A binder for this site has to cover an awkward mixture of grease and charge. The target is WD repeat-containing protein mip1 from leotiomyceta, possibly a single domain of it. Its strands present the nonpolar side chains of leucine, isoleucine and tryptophan right beside acidic ones. Covering the first kind keeps them out of water, but covering the second is costly unless the binder supplies polar partners.

The target sequence is: MGLGKQLPAHNKNAGLVLDWQQGQGKALIAGDVKVIRVWNAATEVCTNDISARSGSCITSLTSDQVAGNIFIAGFGDGAVRVFDQRLKPTTAMVKVWREHKQWITNVHMQRGGVRELISGSRNGEVRLWDLRMDNSIDTIQATKDTLRTLSVHEHAPVFSIGTNRHEVKTFNVDGSYLSSFEPHGSFLSQSRTSPVVGAAFHPHKMVMACSALYDNYVNLVSC

The starting design, a helical minibinder of 64 residues, is: SDDEEEIIEAIVSALRKVIRKAREAGDFSLRILRFLVKAALKAFGPGDQKKLYDRVLKRLEKES

Here is the predicted structure of the unmutated complex.
Amino acid sequence: MGLGKQLPAHNKNAGLVLDWQQGQGKALIAGDVKVIRVWNAATEVCTNDISARSGSCITSLTSDQVAGNIFIAGFGDGAVRVFDQRLKPTTAMVKVWREHKQWITNVHMQRGGVRELISGSRNGEVRLWDLRMDNSIDTIQATKDTLRTLSVHEHAPVFSIGTNRHEVKTFNVDGSYLSSFEPHGSFLSQSRTSPVVGAAFHPHKMVMACSALYDNYVNLVSC
Amino acid sequence: SDDEEEIIEAIVSALRKVIRKAREAGDFSLRILRFLVKAALKAFGPGDQKKLYDRVLKRLEKES
């Protein structure tokens, strides 16, 4: 009963990964463990520990915010797995995609009843998925550099990536390049080597919050 | 100590994403925030939970 047992922390690759499932009041927790834990926030108890069906770490989580039964996990080996929470915890994985070959930096399920997914991998590759399809809908080589972050706008059809070269690039979901910027600008002599480690869109405006490695502040940028 | 700070930073970073999503959905409350901090510390935190609870909460409040 309660919050569940402590999960063994046995490596330091992915750390802690969480997600919120709106309408259901549930939270998902995963990371360097072999399960996805489900907490019911209304009752404040752990309801399930769902098997990840993988020896690789979980690097990102996203949920279907309409129906609330499906969530998707990205993995350190590049796999993207789809889980159905209505099934038994040991057999909840209903689909796996193995097209990405490297660490999944982020996976995001778009709202609005459409079952489209966007995933980004460390090699700069971004893929679009549909839950009904066996293969990706599209592949975008967003950067030749290491992709450190991926953020998807909740309403506009755009996403942004942050690179290890101190650059944030923004794209239309159709693959069209839109813009880029350097969080600190070009004035600092070392700005080109400071990786972008955080980037997030404002949910309702074309504004992005971003940060780079060793920053002690967050930059706000209008797009 | 360094391991504690690393775990705290990981918990804070992960919770910021969840809190943003909960606010966007209209689901956010201080009760939910306190629950999520307790749950994350229970699952992944070091042995001494009570000293870390306030540290994690304070960091999450600074983001606004």

Every structure and binding effect described here comes from computation, and none is an experimental observation.

At the outset, the binder's helix 1 runs along target L16, L18, D19 and W20, while helix 2 lies against target W20, W39, A41 and E44. Each round mutates the best design so far, called the working design, and is judged against it.

Round 1 makes A39I in helix 2, a predicted gain. Both alanine and isoleucine rest against target W39, so the partner is unchanged, but the larger side chain probably covers more of the indole ring. Two contacts disappear elsewhere, binder I11 with target L16 and binder F44 with target L7, without cancelling the benefit. A39I enters the working design.

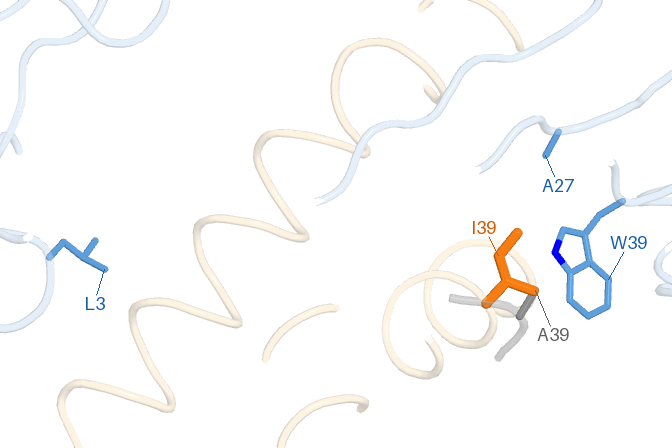
Binder mutation A39I beside target L3, A27 and W39, with the old side chain gray, the new one orange and target residues blue. Dashes in these pictures mark polar contacts in a single prediction; the text follows the consensus of the predictions, so the two can differ.

Round 2 tries E9R in helix 1, which is predicted to be tolerated. The glutamate has no lasting contact with the target, and the arginine only grazes target D215. Opposite charges can attract, but such a fleeting approach apparently adds little. The working design keeps E9.

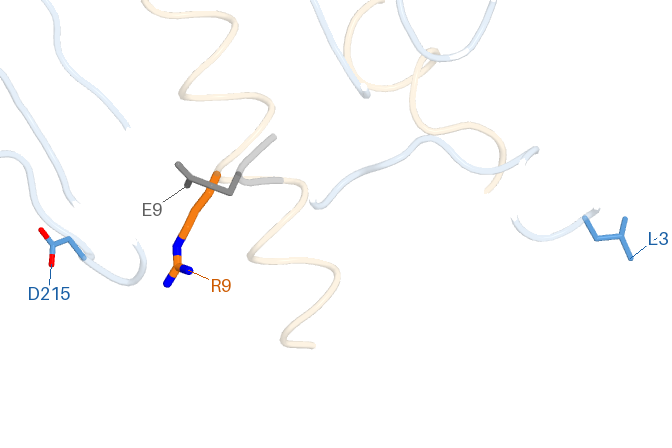
Binder mutation E9R with target L3 and D215.

In round 3, E5N leaves the score about level. Neither residue at this position, near the start of helix 1, engages the target steadily, so removing the charge has no interface contact to disturb. The mutation is not kept.

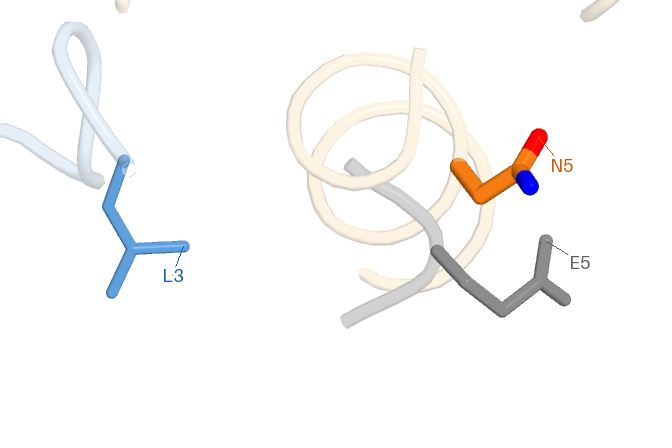
Binder mutation E5N with target L3.

Round 4 combines E9A and A25F, for a large predicted loss. The variant cannot be placed reliably on the target, so only the old contacts can guide us. Binder E9 has no steady partner, whereas A25, at the end of helix 1, sits against target Q22. A phenyl ring may not fit where a methyl group does, although the pairing leaves the cause unproven. Both are discarded.

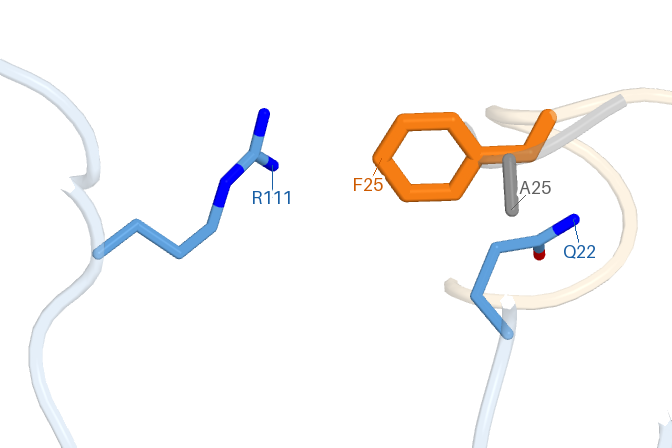
Binder mutation A25F with target Q22 and R111.

E24K and F35S come together in round 5 and are computed to be strongly unfavorable, with no dependable binding mode. In the working design, binder E24 forms a salt bridge with target R111, though it also lies near the like charge of target E154. Binder F35 spreads over target W39, A41 and E44. Lysine would forfeit the bridge and serine would give up the aromatic surface, so either could contribute. Neither is retained.

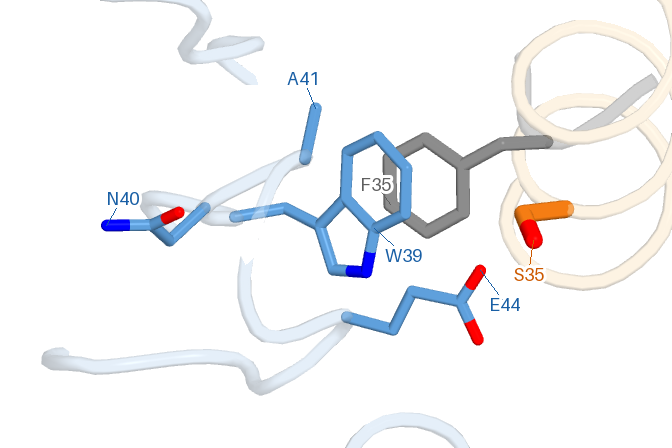
Binder mutation F35S with target W39, N40, A41 and E44.

Round 6 introduces L15Y in helix 1, which is predicted to weaken binding greatly. Leucine here meets target L18, a simple pairing of aliphatic groups, while the tyrosine variant finds no convincing position on the target. A long, rigid ring tipped with a hydroxyl may be too bulky or too polar for this spot. L15 stays.

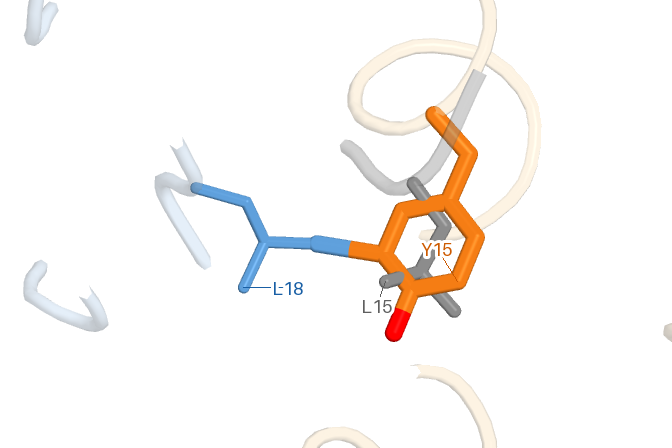
Binder mutation L15Y with target L18.

Round 7 pairs K17W with A40W, and the result is far inferior by the score. Binder K17 makes a salt bridge to target D19 and a hydrogen bond to the backbone of target L61, while binder A40, in helix 2, lightly brushes target L16 and I29. Tryptophan would remove the charge at one position and might crowd the other. With two changes and no trustworthy model of the complex, we cannot divide the blame. Both are dropped.

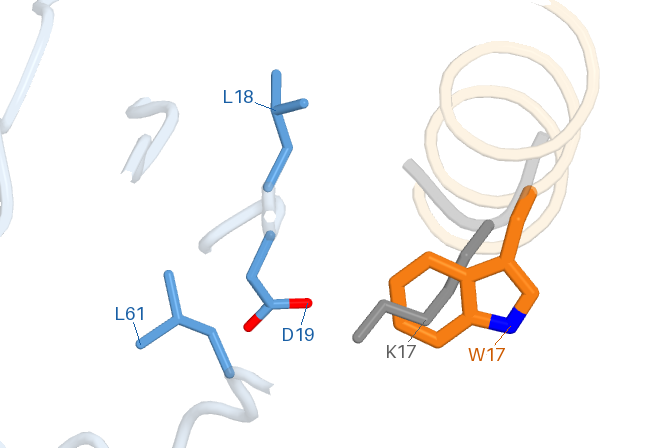
Binder mutation K17W, laid onto the earlier design's pose, with target L18, D19 and L61.

In round 8, L36F in helix 2 is predicted to strengthen binding. Like the leucine before it, phenylalanine lies against target W20, and its flat ring plausibly makes a broader partner for the indole. The surrounding contacts adjust too: binder I39 reaches target L18 and binder A43 reaches target L3, while binder I32 leaves target W20. Some of the benefit may come from this resettling. L36F joins A39I in the working design.

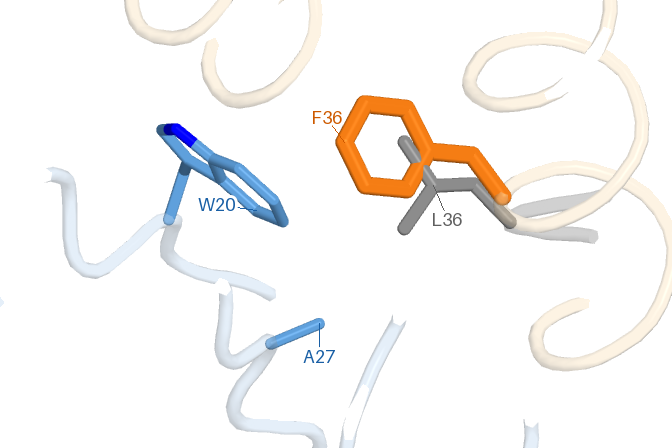
Binder mutation L36F with target W20 and A27.

Round 9 tests F35I, which is predicted to be severely damaging. The phenylalanine spans target W39, A41 and E44, and with isoleucine the binder no longer has a well-defined placement. Since isoleucine is also hydrophobic, the position seems to need the reach and flat shape of the ring. Serine lacks those as well, so F35S could have sufficed for the loss in round 5. F35 is kept.

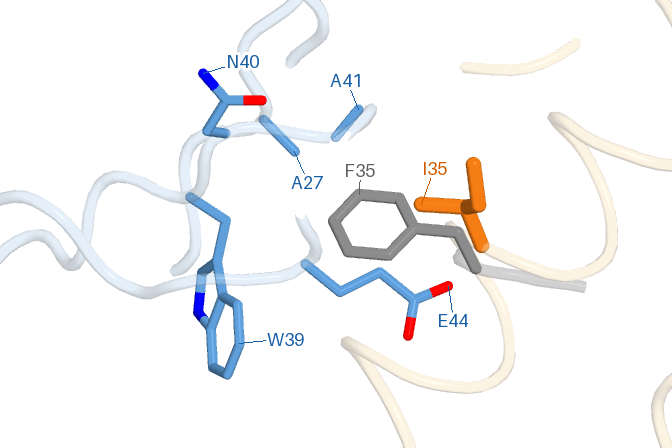
Binder mutation F35I with target A27, W39, N40, A41 and E44.

Round 10 brings K21Q and K62A, a combination computed to be favorable. Binder K21, in helix 1, forms a salt bridge with target D19. Glutamine instead hydrogen-bonds to D19 and to the backbone of target W20, and also rests against that tryptophan. Meanwhile, binder K17 picks up a salt bridge to D19 and a hydrogen bond to the backbone of target L18, and binder A22 loses touch with W20.

An amide can both donate and accept hydrogen bonds, which may suit this mix of side-chain and backbone partners. Binder position 62, in helix 3, has no steady target contact before or after. That makes K21Q the likelier cause, but it is not tested alone. Both mutations pass into the working design.

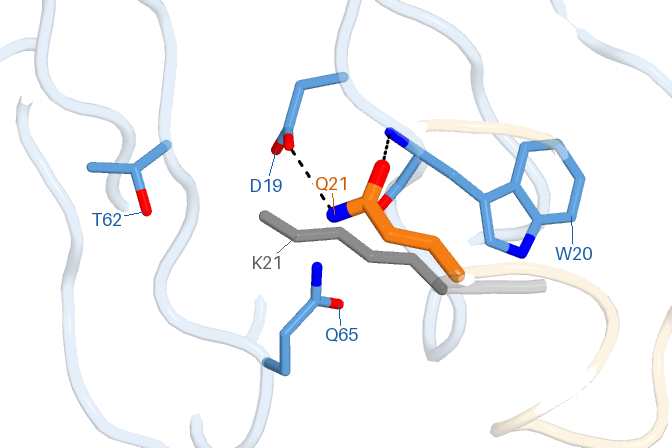
Binder mutation K21Q with target D19, W20, T62 and Q65.

Round 11 makes A40S and incurs a large predicted loss. Alanine only skims target L16 and I29, and serine skims these plus target L18. The binder shifts on the target, bringing its A14 against L18. Such light contacts hardly explain so large an effect. One possibility is that this nonpolar pocket accommodates a methyl group but leaves a hydroxyl without a partner. The working design retains A40.

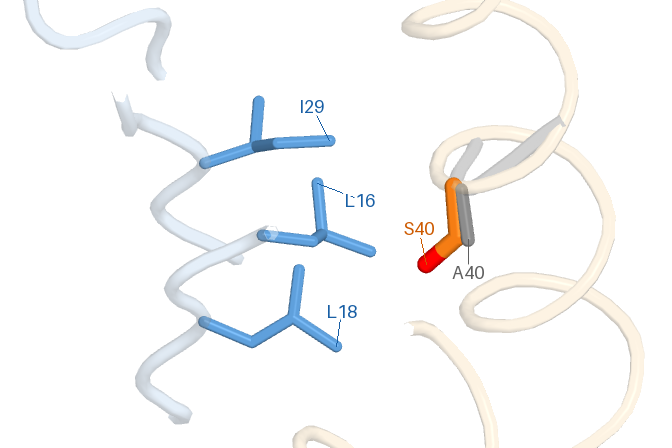
Binder mutation A40S with target L16, L18 and I29.

R31L and A40P, in round 12, are together predicted to weaken binding sharply, and no credible complex emerges. Binder R31, in helix 2, hydrogen-bonds to the backbone of target A41 and forms a salt bridge with target E44. A leucine side chain can do neither. Proline at 40 lacks the backbone NH needed for helical hydrogen bonding and may distort helix 2. Either explanation is plausible, and both mutations are set aside.

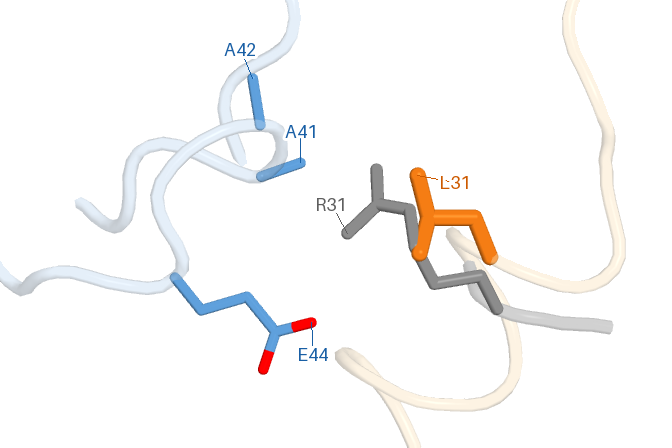
Binder mutation R31L, laid onto the earlier design's pose, with target A41, A42 and E44.

Round 13 couples E9R with V18G, and the variant is far inferior by the score. Its position on the target is uncertain. Binder V18 normally nestles against target L18, D19 and W20, whereas glycine offers no side chain and tends to destabilize helices. Because E9R alone made little difference to an earlier working design, V18G is the stronger suspect. Neither goes forward.

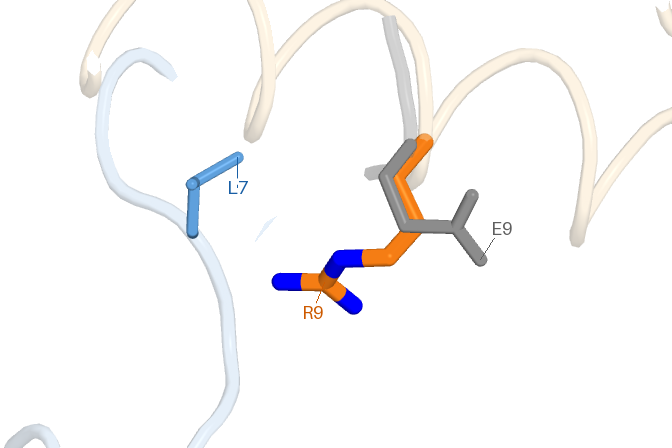
Binder mutation E9R, laid onto the earlier design's pose, with target L7.

Round 14 joins V18H to A40L, giving a large predicted loss and no reliable arrangement of the two chains. Histidine puts a polar ring where valine meets target L18, D19 and W20, and leucine adds bulk near target L16 and I29. The effects cannot be separated, and both mutations are rejected. Still, the results with tryptophan, serine, proline and leucine at binder position 40 are all consistent with a need for a small, nonpolar, helix-friendly residue.

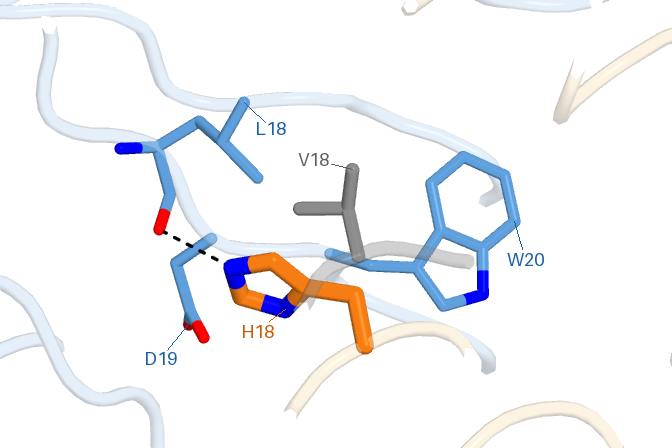
Binder mutation V18H with target L18, D19 and W20.

In round 15, E24A is predicted to be tolerated. By now binder E24 leans on target P203 and no longer bridges to target R111. Alanine gives up that contact at no clear cost, suggesting that this edge of the interface contributes little. The working design is unchanged.

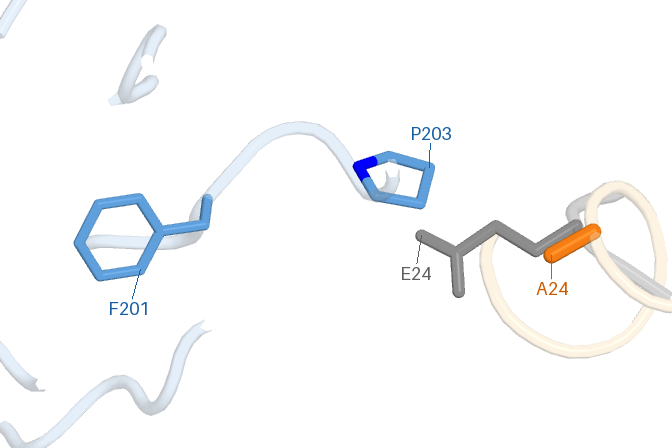
Binder mutation E24A with target F201 and P203.

Round 16 returns to E9R alone, which is computed to be neutral. Where glutamate has no steady partner, arginine just brushes target Y214. This is the same working design used in round 13, so the result strengthens the case against V18G. E9R is not adopted.

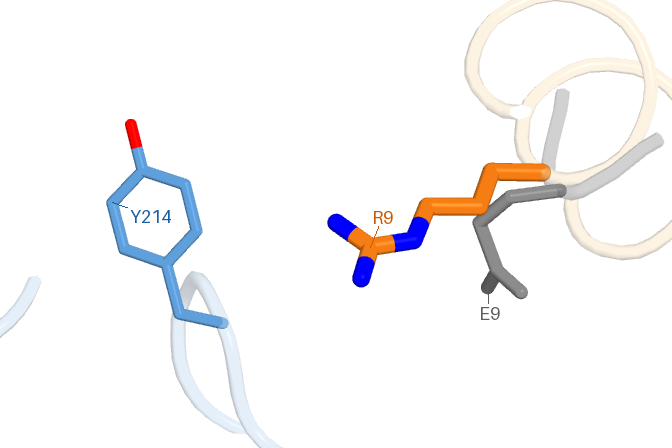
Binder mutation E9R with target Y214.

The best design overall is the one from round 10, carrying K21Q, L36F, A39I and K62A. It is far superior to the start by the score, and its interface is predicted with confidence.

Its sequence is: SDDEEEIIEAIVSALRKVIRQAREAGDFSLRILRFFVKIALKAFGPGDQKKLYDRVLKRLEAES

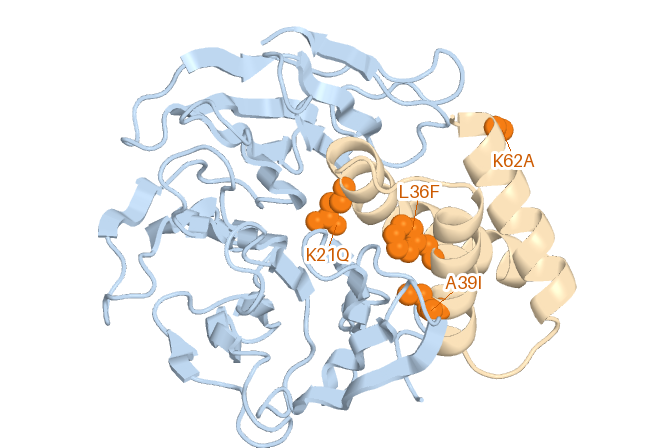
The final complex, with the target pale blue, the binder pale orange and side chains that differ from the start shown as orange spheres.

For this target, the predictions favor generous nonpolar cover for its two tryptophans: binder F36 against target W20, and binder I39 and the aromatic ring of F35 against target W39. Around target L16, L18 and I29 they favor more compact nonpolar residues, namely binder L15, V18 and especially the small A40.

The preferred design also gives the target's acids polar partners. Binder K17 and Q21 meet target D19 and nearby backbone, while binder R31 and K38 pair with target E44, although these contributions are not individually isolated. Binder positions 5, 9 and 24 appear more forgiving, at least toward the single mutations tried.

The predictions argue against losing the ring at binder position 35, placing tyrosine at 15, adding even a hydroxyl at 40, or stripping the side chain from 18. On the weaker evidence of paired mutations, they also discourage bulk at 25 and 40, proline at 40, histidine at 18, and hydrophobic replacements for the basic residues at 17 and 31.